The binder covers a patch of 4-oxalocrotonate tautomerase made of an exposed strand, the helix beside it, and a cluster of side chains from near the end of the chain. The strand offers backbone hydrogen bonds, the helix has a largely hydrophobic face, and the cluster carries positive charge.

The target sequence is MDGLDKPGHDDSNREKTMPEITVSMAEGRTDEQKAGMMRDITQALVKNLGVDADAVVIQINEAPLRHKMKGGKTFVERAAAAKK

The starting design, a 94-residue minibinder, is SDAALALFPVSGDGDVSRAVTVSAAGSGSPTIDLDDDDDYLVLAFLRRDKNGDLYLDVLIINFKDDEYSPKTYTEKVDSIDDAIAALQRIAAAN

The two are predicted to dock like this:
Amino acid sequence: MDGLDKPGHDDSNREKTMPEITVSMAEGRTDEQKAGMMRDITQALVKNLGVDADAVVIQINEAPLRHKMKGGKTFVERAAAAKK
Amino acid sequence: SDAALALFPVSGDGDVSRAVTVSAAGSGSPTIDLDDDDDYLVLAFLRRDKNGDLYLDVLIINFKDDEYSPKTYTEKVDSIDDAIAALQRIAAAN
Repeated sequence: MDGLDKPGHDDSNREKTMPEITVSMAEGRTDEQKAGMMRDITQALVKNLGVDADAVVIQINEAPLRHKMKGGKTFVERAAAAKK
Repeated sequence: SDAALALFPVSGDGDVSRAVTVSAAGSGSPTIDLDDDDDYLVLAFLRRDKNGDLYLDVLIINFKDDEYSPKTYTEKVDSIDDAIAALQRIAAAN
């Protein structure tokens, strides 16, 4: 509410934390996939928790494929092995 | 408050091993890790509307095939057990 288009609301419960969801992934998904995901998660939280959409913060953390590892293999190596 | 819900990101085969909690009070900063092995994200909410009716809302996000094709389901349920059964049926169908 402070610094948003909805002026004049001072609610101490709101000021403890803002909901922040972090989505971690290796690079390679499209901008449209990422934006669509963030938008739909926001709308699900609005509908189900009754929060203002402006209170929902979603951040994507991407790692280059060479900088993320699972099972002892980089995601470069995993992508080469998973040709299907 | 009655607006607080736990999110249960479930893999596409109904596995609930990765639970994420978000509340209306905004406490916590959950992290979802999405990679090639987990191309599905299933988020489920159990909410009660103003009439006291209980609903299961499900959001399914699928990144396979380089598409974005989210699906949503809303189903009135009579109990938490009904909601769990419905969630498992919906997740298994996707």

All structures here are modeled, so every effect on binding is a prediction, not a measurement. Edits always refer to binder residues, and each trial is made from the running best, which at first is the starting design.

Does Asp38Thr make a tighter or a looser binder? Tighter, the prediction says. The aspartate in this binder loop only grazes the target's Lys70, whereas the threonine makes a backbone hydrogen bond to the target's Arg29. Elsewhere, binder Leu5 and Leu7 settle against Ala44 and Ile41 of the target helix, though some other packing is lost. Since the new bond uses the backbone, threonine may help by shaping the loop. The edit is carried forward.

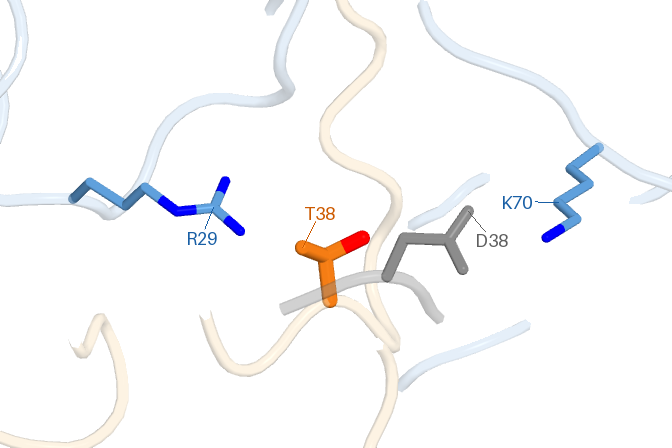
Asp38Thr near the target's Arg29 and Lys70, with the old side chain in gray, the new one in orange and target residues in blue. In every panel, a dashed line is a polar contact in that particular model; a bond that most other predictions lack is treated as absent in the text.

How do Asp36Glu, Asp66Gly and Glu67Lys together alter the interaction? They leave its predicted strength about the same. Like the aspartate before it, Glu36 rests against the target's Phe75 and Arg78 and forms a salt bridge with the arginine. Gly66 trades packing against the target's Thr30 for a backbone hydrogen bond to it, and position 67 stays on the fringe despite its reversed charge. None of the edits is kept.

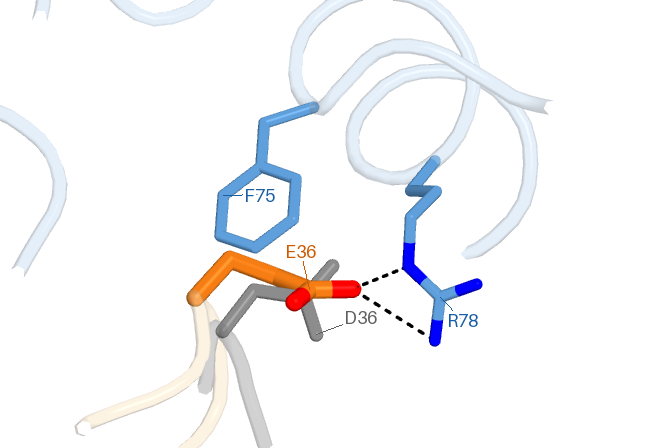
Asp36Glu beside the target's Phe75 and Arg78.

Is the combination of Gly26Asn, Ser27Ala and Gly28Ala a downgrade? No, it is a predicted upgrade. The new loop residues only brush the target's Pro19, but nearby binder Pro30 regains packing against the target's Ile21. Replacing flexible glycines may steady the loop leading into the binder's edge strand, although no single edit can take the credit. All three join Thr38 in the running best.

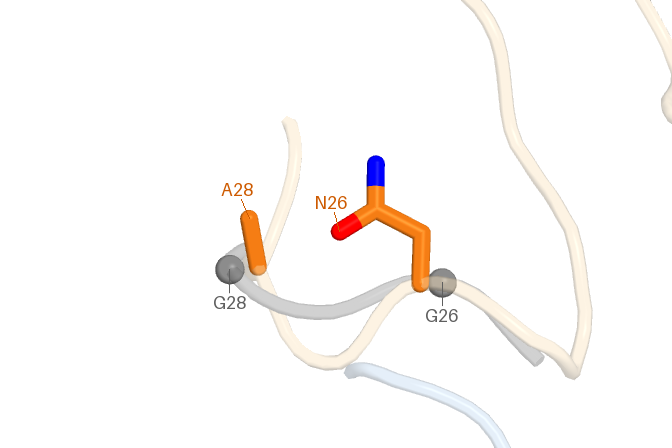
Gly26Asn and Gly28Ala, with no target residue close enough to be drawn.

What do Pro30Leu, Asp36Glu and Glu67Lys do to binding strength? Predicted strength decreases. Leu30 adds a backbone hydrogen bond with the target's Glu20 but gives up the proline's contact with the target's Pro19. Positions 36 and 67 behave much as before, while binder Leu5, Leu7 and Val22 each lose hydrophobic packing. This trial cannot apportion the blame, and the edits are dropped.

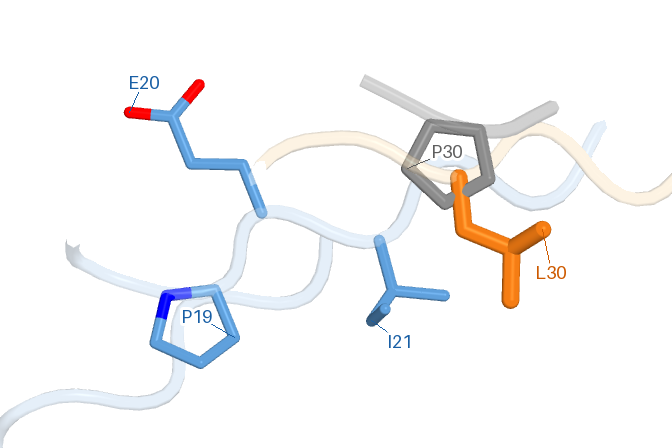
Pro30Leu next to the target's Pro19, Glu20 and Ile21.

Is the variant with Pro30Leu, Asp66Gly and Ile80Glu an improvement? No, it is modeled as a large step backward. Leu30 makes the same trade, Gly66 lets go of the target's Thr30, and binder Leu5 and Leu7 come away from the target helix. Position 80, in the binder's own helix, has no lasting target contact in either form. A charge replacing isoleucine could unsettle the binder's fold, but that edit is not isolated here.

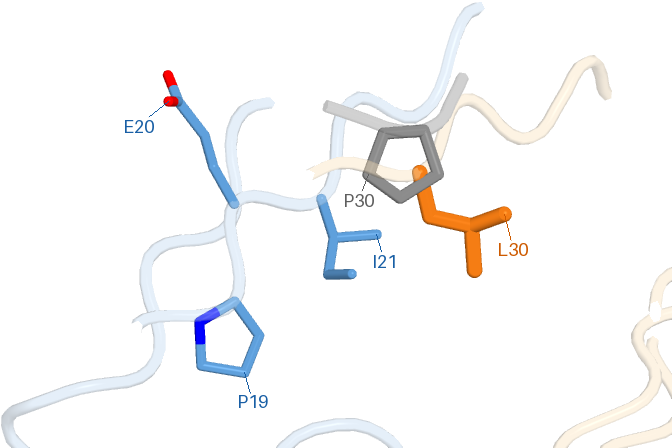
Pro30Leu with the target's Pro19, Glu20 and Ile21.

Are Asp66Gly, Glu67Lys and Pro70Ser tolerated without loss of affinity? No, predicted affinity falls. Lys67 gains a backbone hydrogen bond to the target's Gln33, and the hydroxyl-bearing Ser70 bonds to the target's Asp40, which the proline scarcely reached. Against that, position 66 loses its grip on the target's Thr30, and the binder's Leu5 and Leu7 lose their helix contacts. The new polar bonds apparently do not cover the cost.

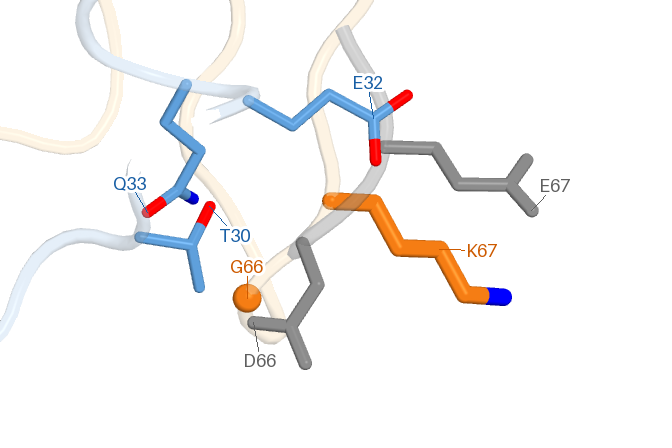
Asp66Gly and Glu67Lys near the target's Thr30, Glu32 and Gln33.

Does Asp66Gly alone make the binder tighter or looser? Looser, in the model. Asp66 lies against the target's Thr30 and makes a backbone hydrogen bond to it, while glycine bonds to the target's Gln33 instead. The whole binder shifts, and its Leu5 and Leu7 leave the helix. The hold on Thr30 may help seat the binder, which would fit the earlier neutral variant, where Gly66 still bonded to that residue.

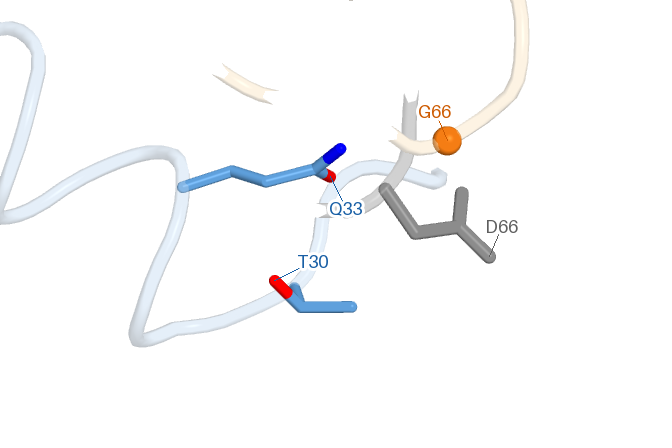
Asp66Gly with the target's Thr30 and Gln33.

How does Val16Lys alter the interaction? The predicted interaction is greatly diminished. Neither valine nor lysine at this loop position keeps any contact with the target, so local contacts do not explain the result. Binder Leu5 and Leu7 again lose their packing. A long, charged side chain may disturb the binder's own structure where a small hydrophobic one fits.

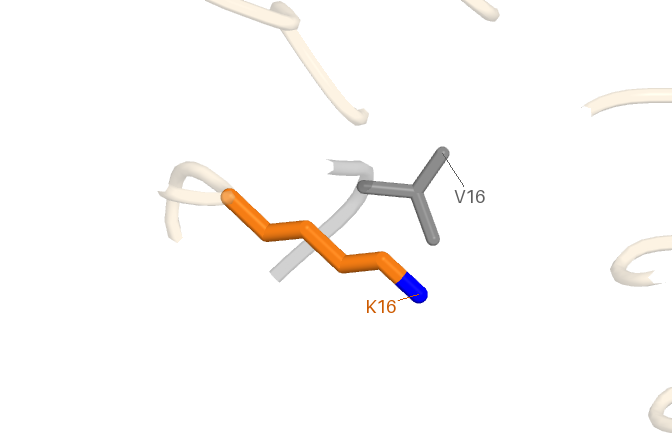
Val16Lys, with no target residue near enough to be drawn.

Should Pro30Leu by itself count as a downgrade? Yes, it is a predicted downgrade. Leucine has the backbone NH that proline lacks, and both it and binder Ala28 now hydrogen-bond with the backbone of the target's Glu20. Yet the contact with the target's Pro19 goes, as does the helix packing of binder Leu5 and Leu7. Proline's rigid ring seems to be worth more here than longer strand pairing.

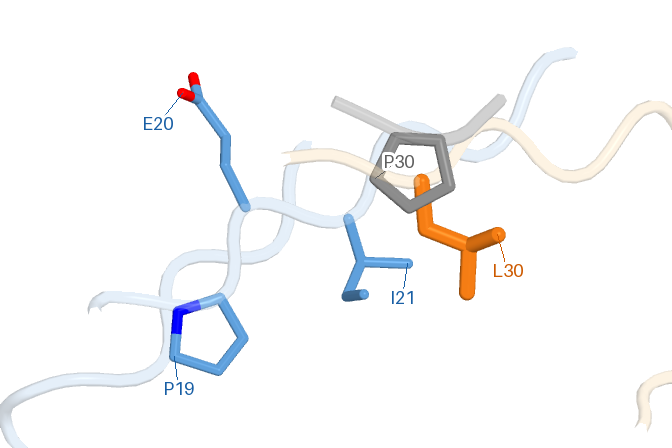
Pro30Leu alongside the target's Pro19, Glu20 and Ile21.

What is the impact of Asp36Glu, Arg47Lys and Glu67Lys? Computed binding strength decreases. Glu36 keeps the salt bridge to the target's Arg78 but no longer nestles against it, and binder Asp37 loses its bridge to the target's Lys70. The binder's new Lys47 comes close to the target's own Lys47, a likely repulsion that the arginine avoided. Position 67 remains peripheral.

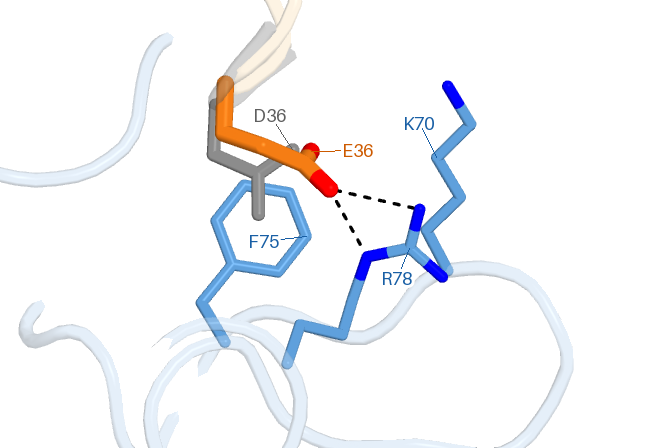
Asp36Glu among the target's Lys70, Phe75 and Arg78.

Is Asp36Glu on its own an improvement? No, the prediction puts it a step backward. The salt bridge to the target's Arg78 and the contact with its Phe75 survive, but the close packing against Arg78 is lost. Glutamate has the same charge with an extra methylene, so the shorter aspartate probably fits more snugly. The penalty may depend on context, since the earlier neutral variant kept that packing with Glu36.

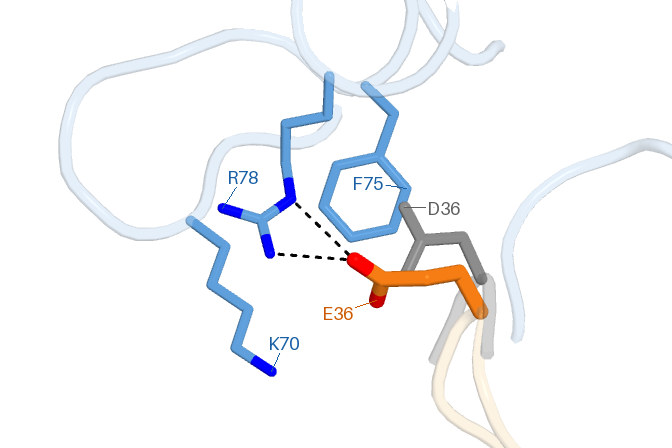
Asp36Glu facing the target's Lys70, Phe75 and Arg78.

Can the binder take Ala3Ile, Asp36Val and Tyr68Asn without losing affinity? No, predicted affinity drops sharply, and the model cannot place the variant reliably. The new contacts are therefore unknown, but the old ones show what is at stake. Binder Tyr68 lies across the target helix from Glu32 to Asp40, hydrogen-bonding to Asp40 and the Gly36 backbone, a span too long for asparagine. Valine cannot make Asp36's salt bridge, while Ala3 is only marginally involved. Either of the first two losses could matter, and the trial does not separate the edits.

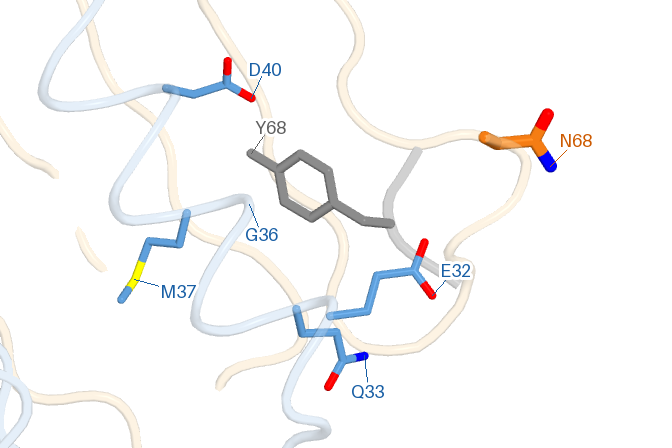
Tyr68Asn, with the variant laid onto the earlier design's pose, near the target's Glu32, Gln33, Gly36, Met37 and Asp40.

Is the Asp65Ser variant tighter or looser? Neither, as its predicted affinity roughly matches the running best. Both residues make a backbone hydrogen bond to the target's Gln33, which suggests that this loop position does not need its negative charge. With nothing gained, Asp65 stays.

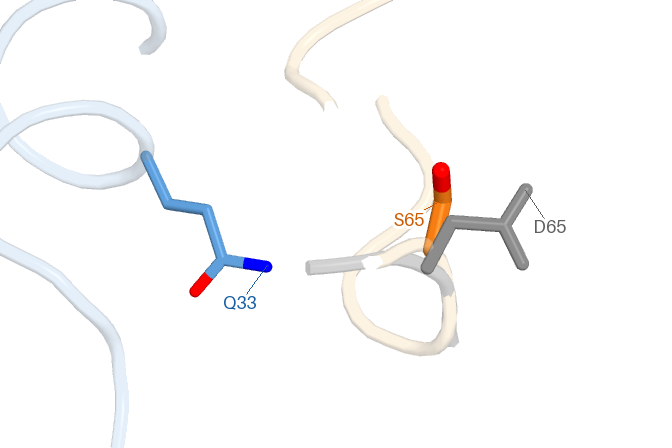
Asp65Ser beside the target's Gln33.

How do Asn26Phe, Asp35Glu and Glu67Arg change the interaction? It is much weaker in the prediction. Phe26 reaches the target's Pro19, Ile21 and Leu49, far more than asparagine touches. Glu35 preserves the bonds to the target's Arg29 and Lys70, and Arg67 stays at the margin. Binder Leu5 and Leu7 lose their helix contacts, perhaps because the bulky ring crowds that end of the interface, though the edits are not tested apart.

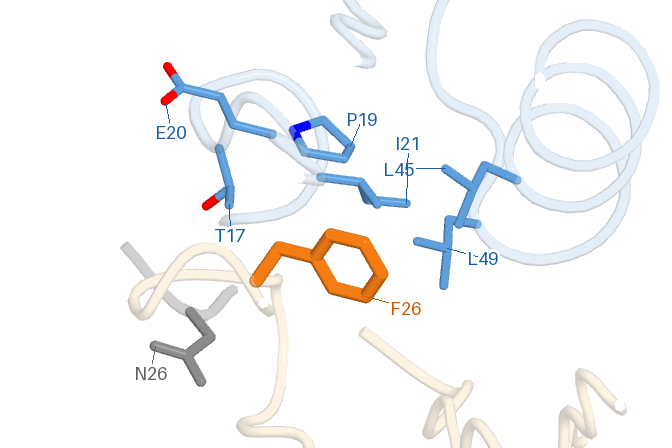
Asn26Phe near the target's Pro19, Ile21, Leu45 and Leu49.

Is the variant with Leu5Glu, Val22Ala and Asp37Asn a downgrade? Yes, and the predicted drop is large. On the binder's strands, Leu5 covers the target's Ala44 and Leu45, and Val22 meets its Ile21 and Leu45. Charged glutamate and small alanine keep none of these hydrophobic contacts. Neutral Asn37 also forfeits the salt bridge to the target's Lys70. Each edit removes an interaction, so all three may contribute.

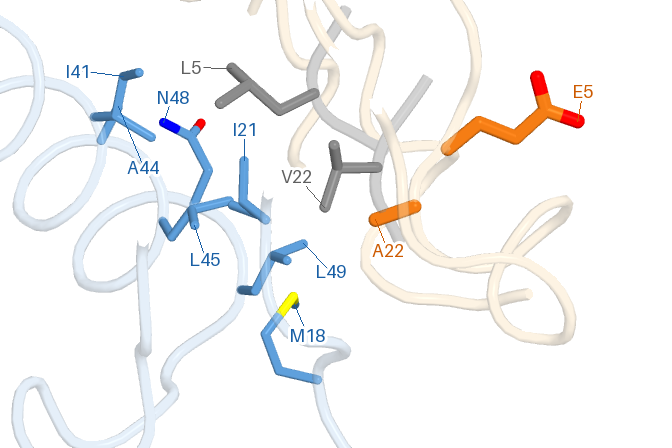
Val22Ala and Leu5Glu near the target's Ile21, Ala44 and Leu45.

What do Leu7Thr, Asn62Ser and Asp66Glu do to binding strength? It falls steeply in the model. The smaller, more polar Thr7 loses leucine's contact with the target's Ile41, and Ser62 gives up a faint touch on its Gln33. Glu66 moves from the target's Thr30 to Gln33 as the binder shifts, much as glycine did alone. Keeping the negative charge at 66 does not preserve the seating in this combination.

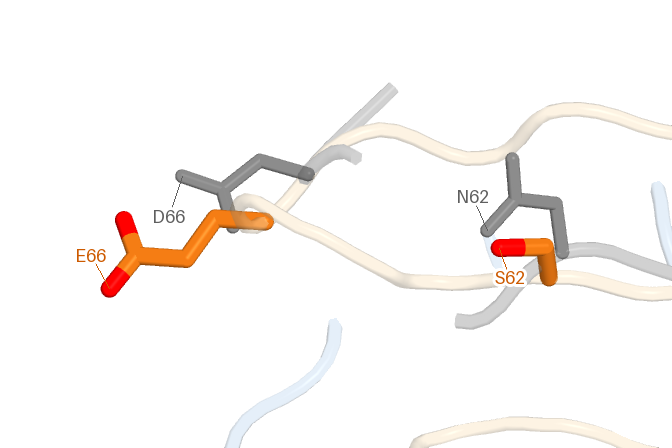
Asp66Glu and Asn62Ser, with the old binder laid onto the new pose and no target residue close enough to be drawn.

Do Val22Leu, Ile32Leu and Asp66His improve on the running best? No, they are a predicted step backward. Leu32 maintains the backbone pairing with the target's Thr22 and Ser24 and adds contact with its Ile21. Leu22, however, loses valine's packing against the target's Ile21 and Leu45, and His66 also abandons Thr30 for Gln33. Valine's branched shape may suit position 22, since variants with a smaller or a larger side chain both lose its contacts.

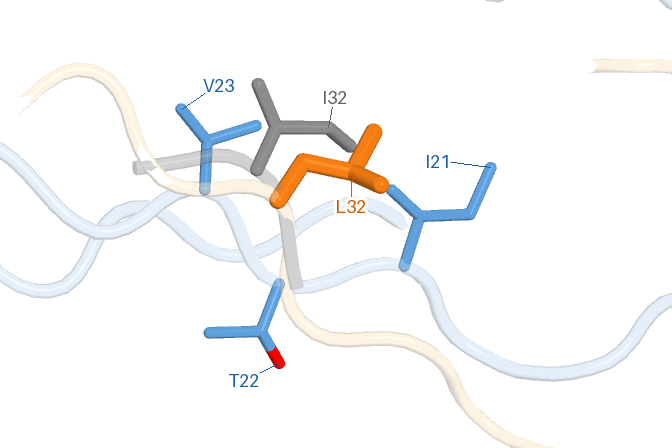
Ile32Leu along the target's Ile21, Thr22 and Val23.

The best design overall carries Gly26Asn, Ser27Ala, Gly28Ala and Asp38Thr. It is predicted to bind far better than the starting design, with a confidently modeled interface.

Its sequence is SDAALALFPVSGDGDVSRAVTVSAANAASPTIDLDDDTDYLVLAFLRRDKNGDLYLDVLIINFKDDEYSPKTYTEKVDSIDDAIAALQRIAAAN

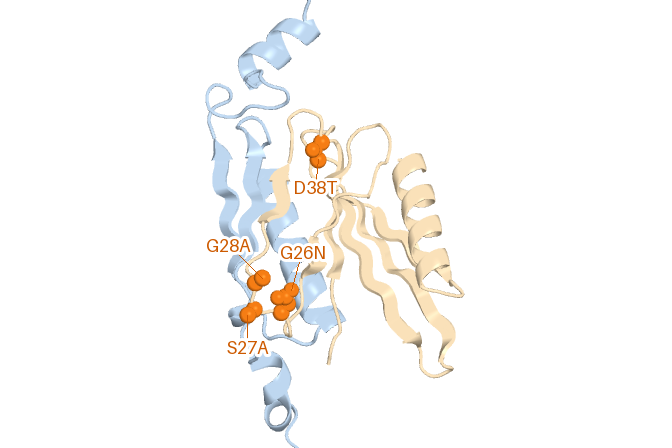
The final complex, with the target in pale blue, the binder in pale orange and the side chains that differ from the start as orange spheres.

The predictions favor a binder that pairs its backbone with the target's Thr22 and Ser24, here through Pro30, Ile32 and Leu34, with proline retained at 30 and the preceding loop carrying Asn26, Ala27 and Ala28. They also favor hydrophobic cover for the target's Ile21, Ile41, Ala44 and Leu45, supplied by binder Leu5, Leu7 and Val22. The packing of those leucines slips in many of the weaker variants, even after distant edits.

Farther along the target helix, the favored design lays a large aromatic side chain with a hydrogen-bonding tip, Tyr68, and keeps Asp66 against the target's Thr30. The target's Lys70 and Arg78 are met by the binder's acidic run of Asp35, Asp36 and Asp37, with the short side chain preferred at 36, followed by Thr38 bonding to the target's Arg29.

The models argue against charging or shrinking the binder's hydrophobic contacts, putting lysine at 16, and extending strand pairing at the expense of Pro30. More tentatively, they disfavor bulk at binder position 26 and a positive charge close to the target's Lys47. On this surface, an added contact is predicted to be of little use if the existing packing is lost along the way.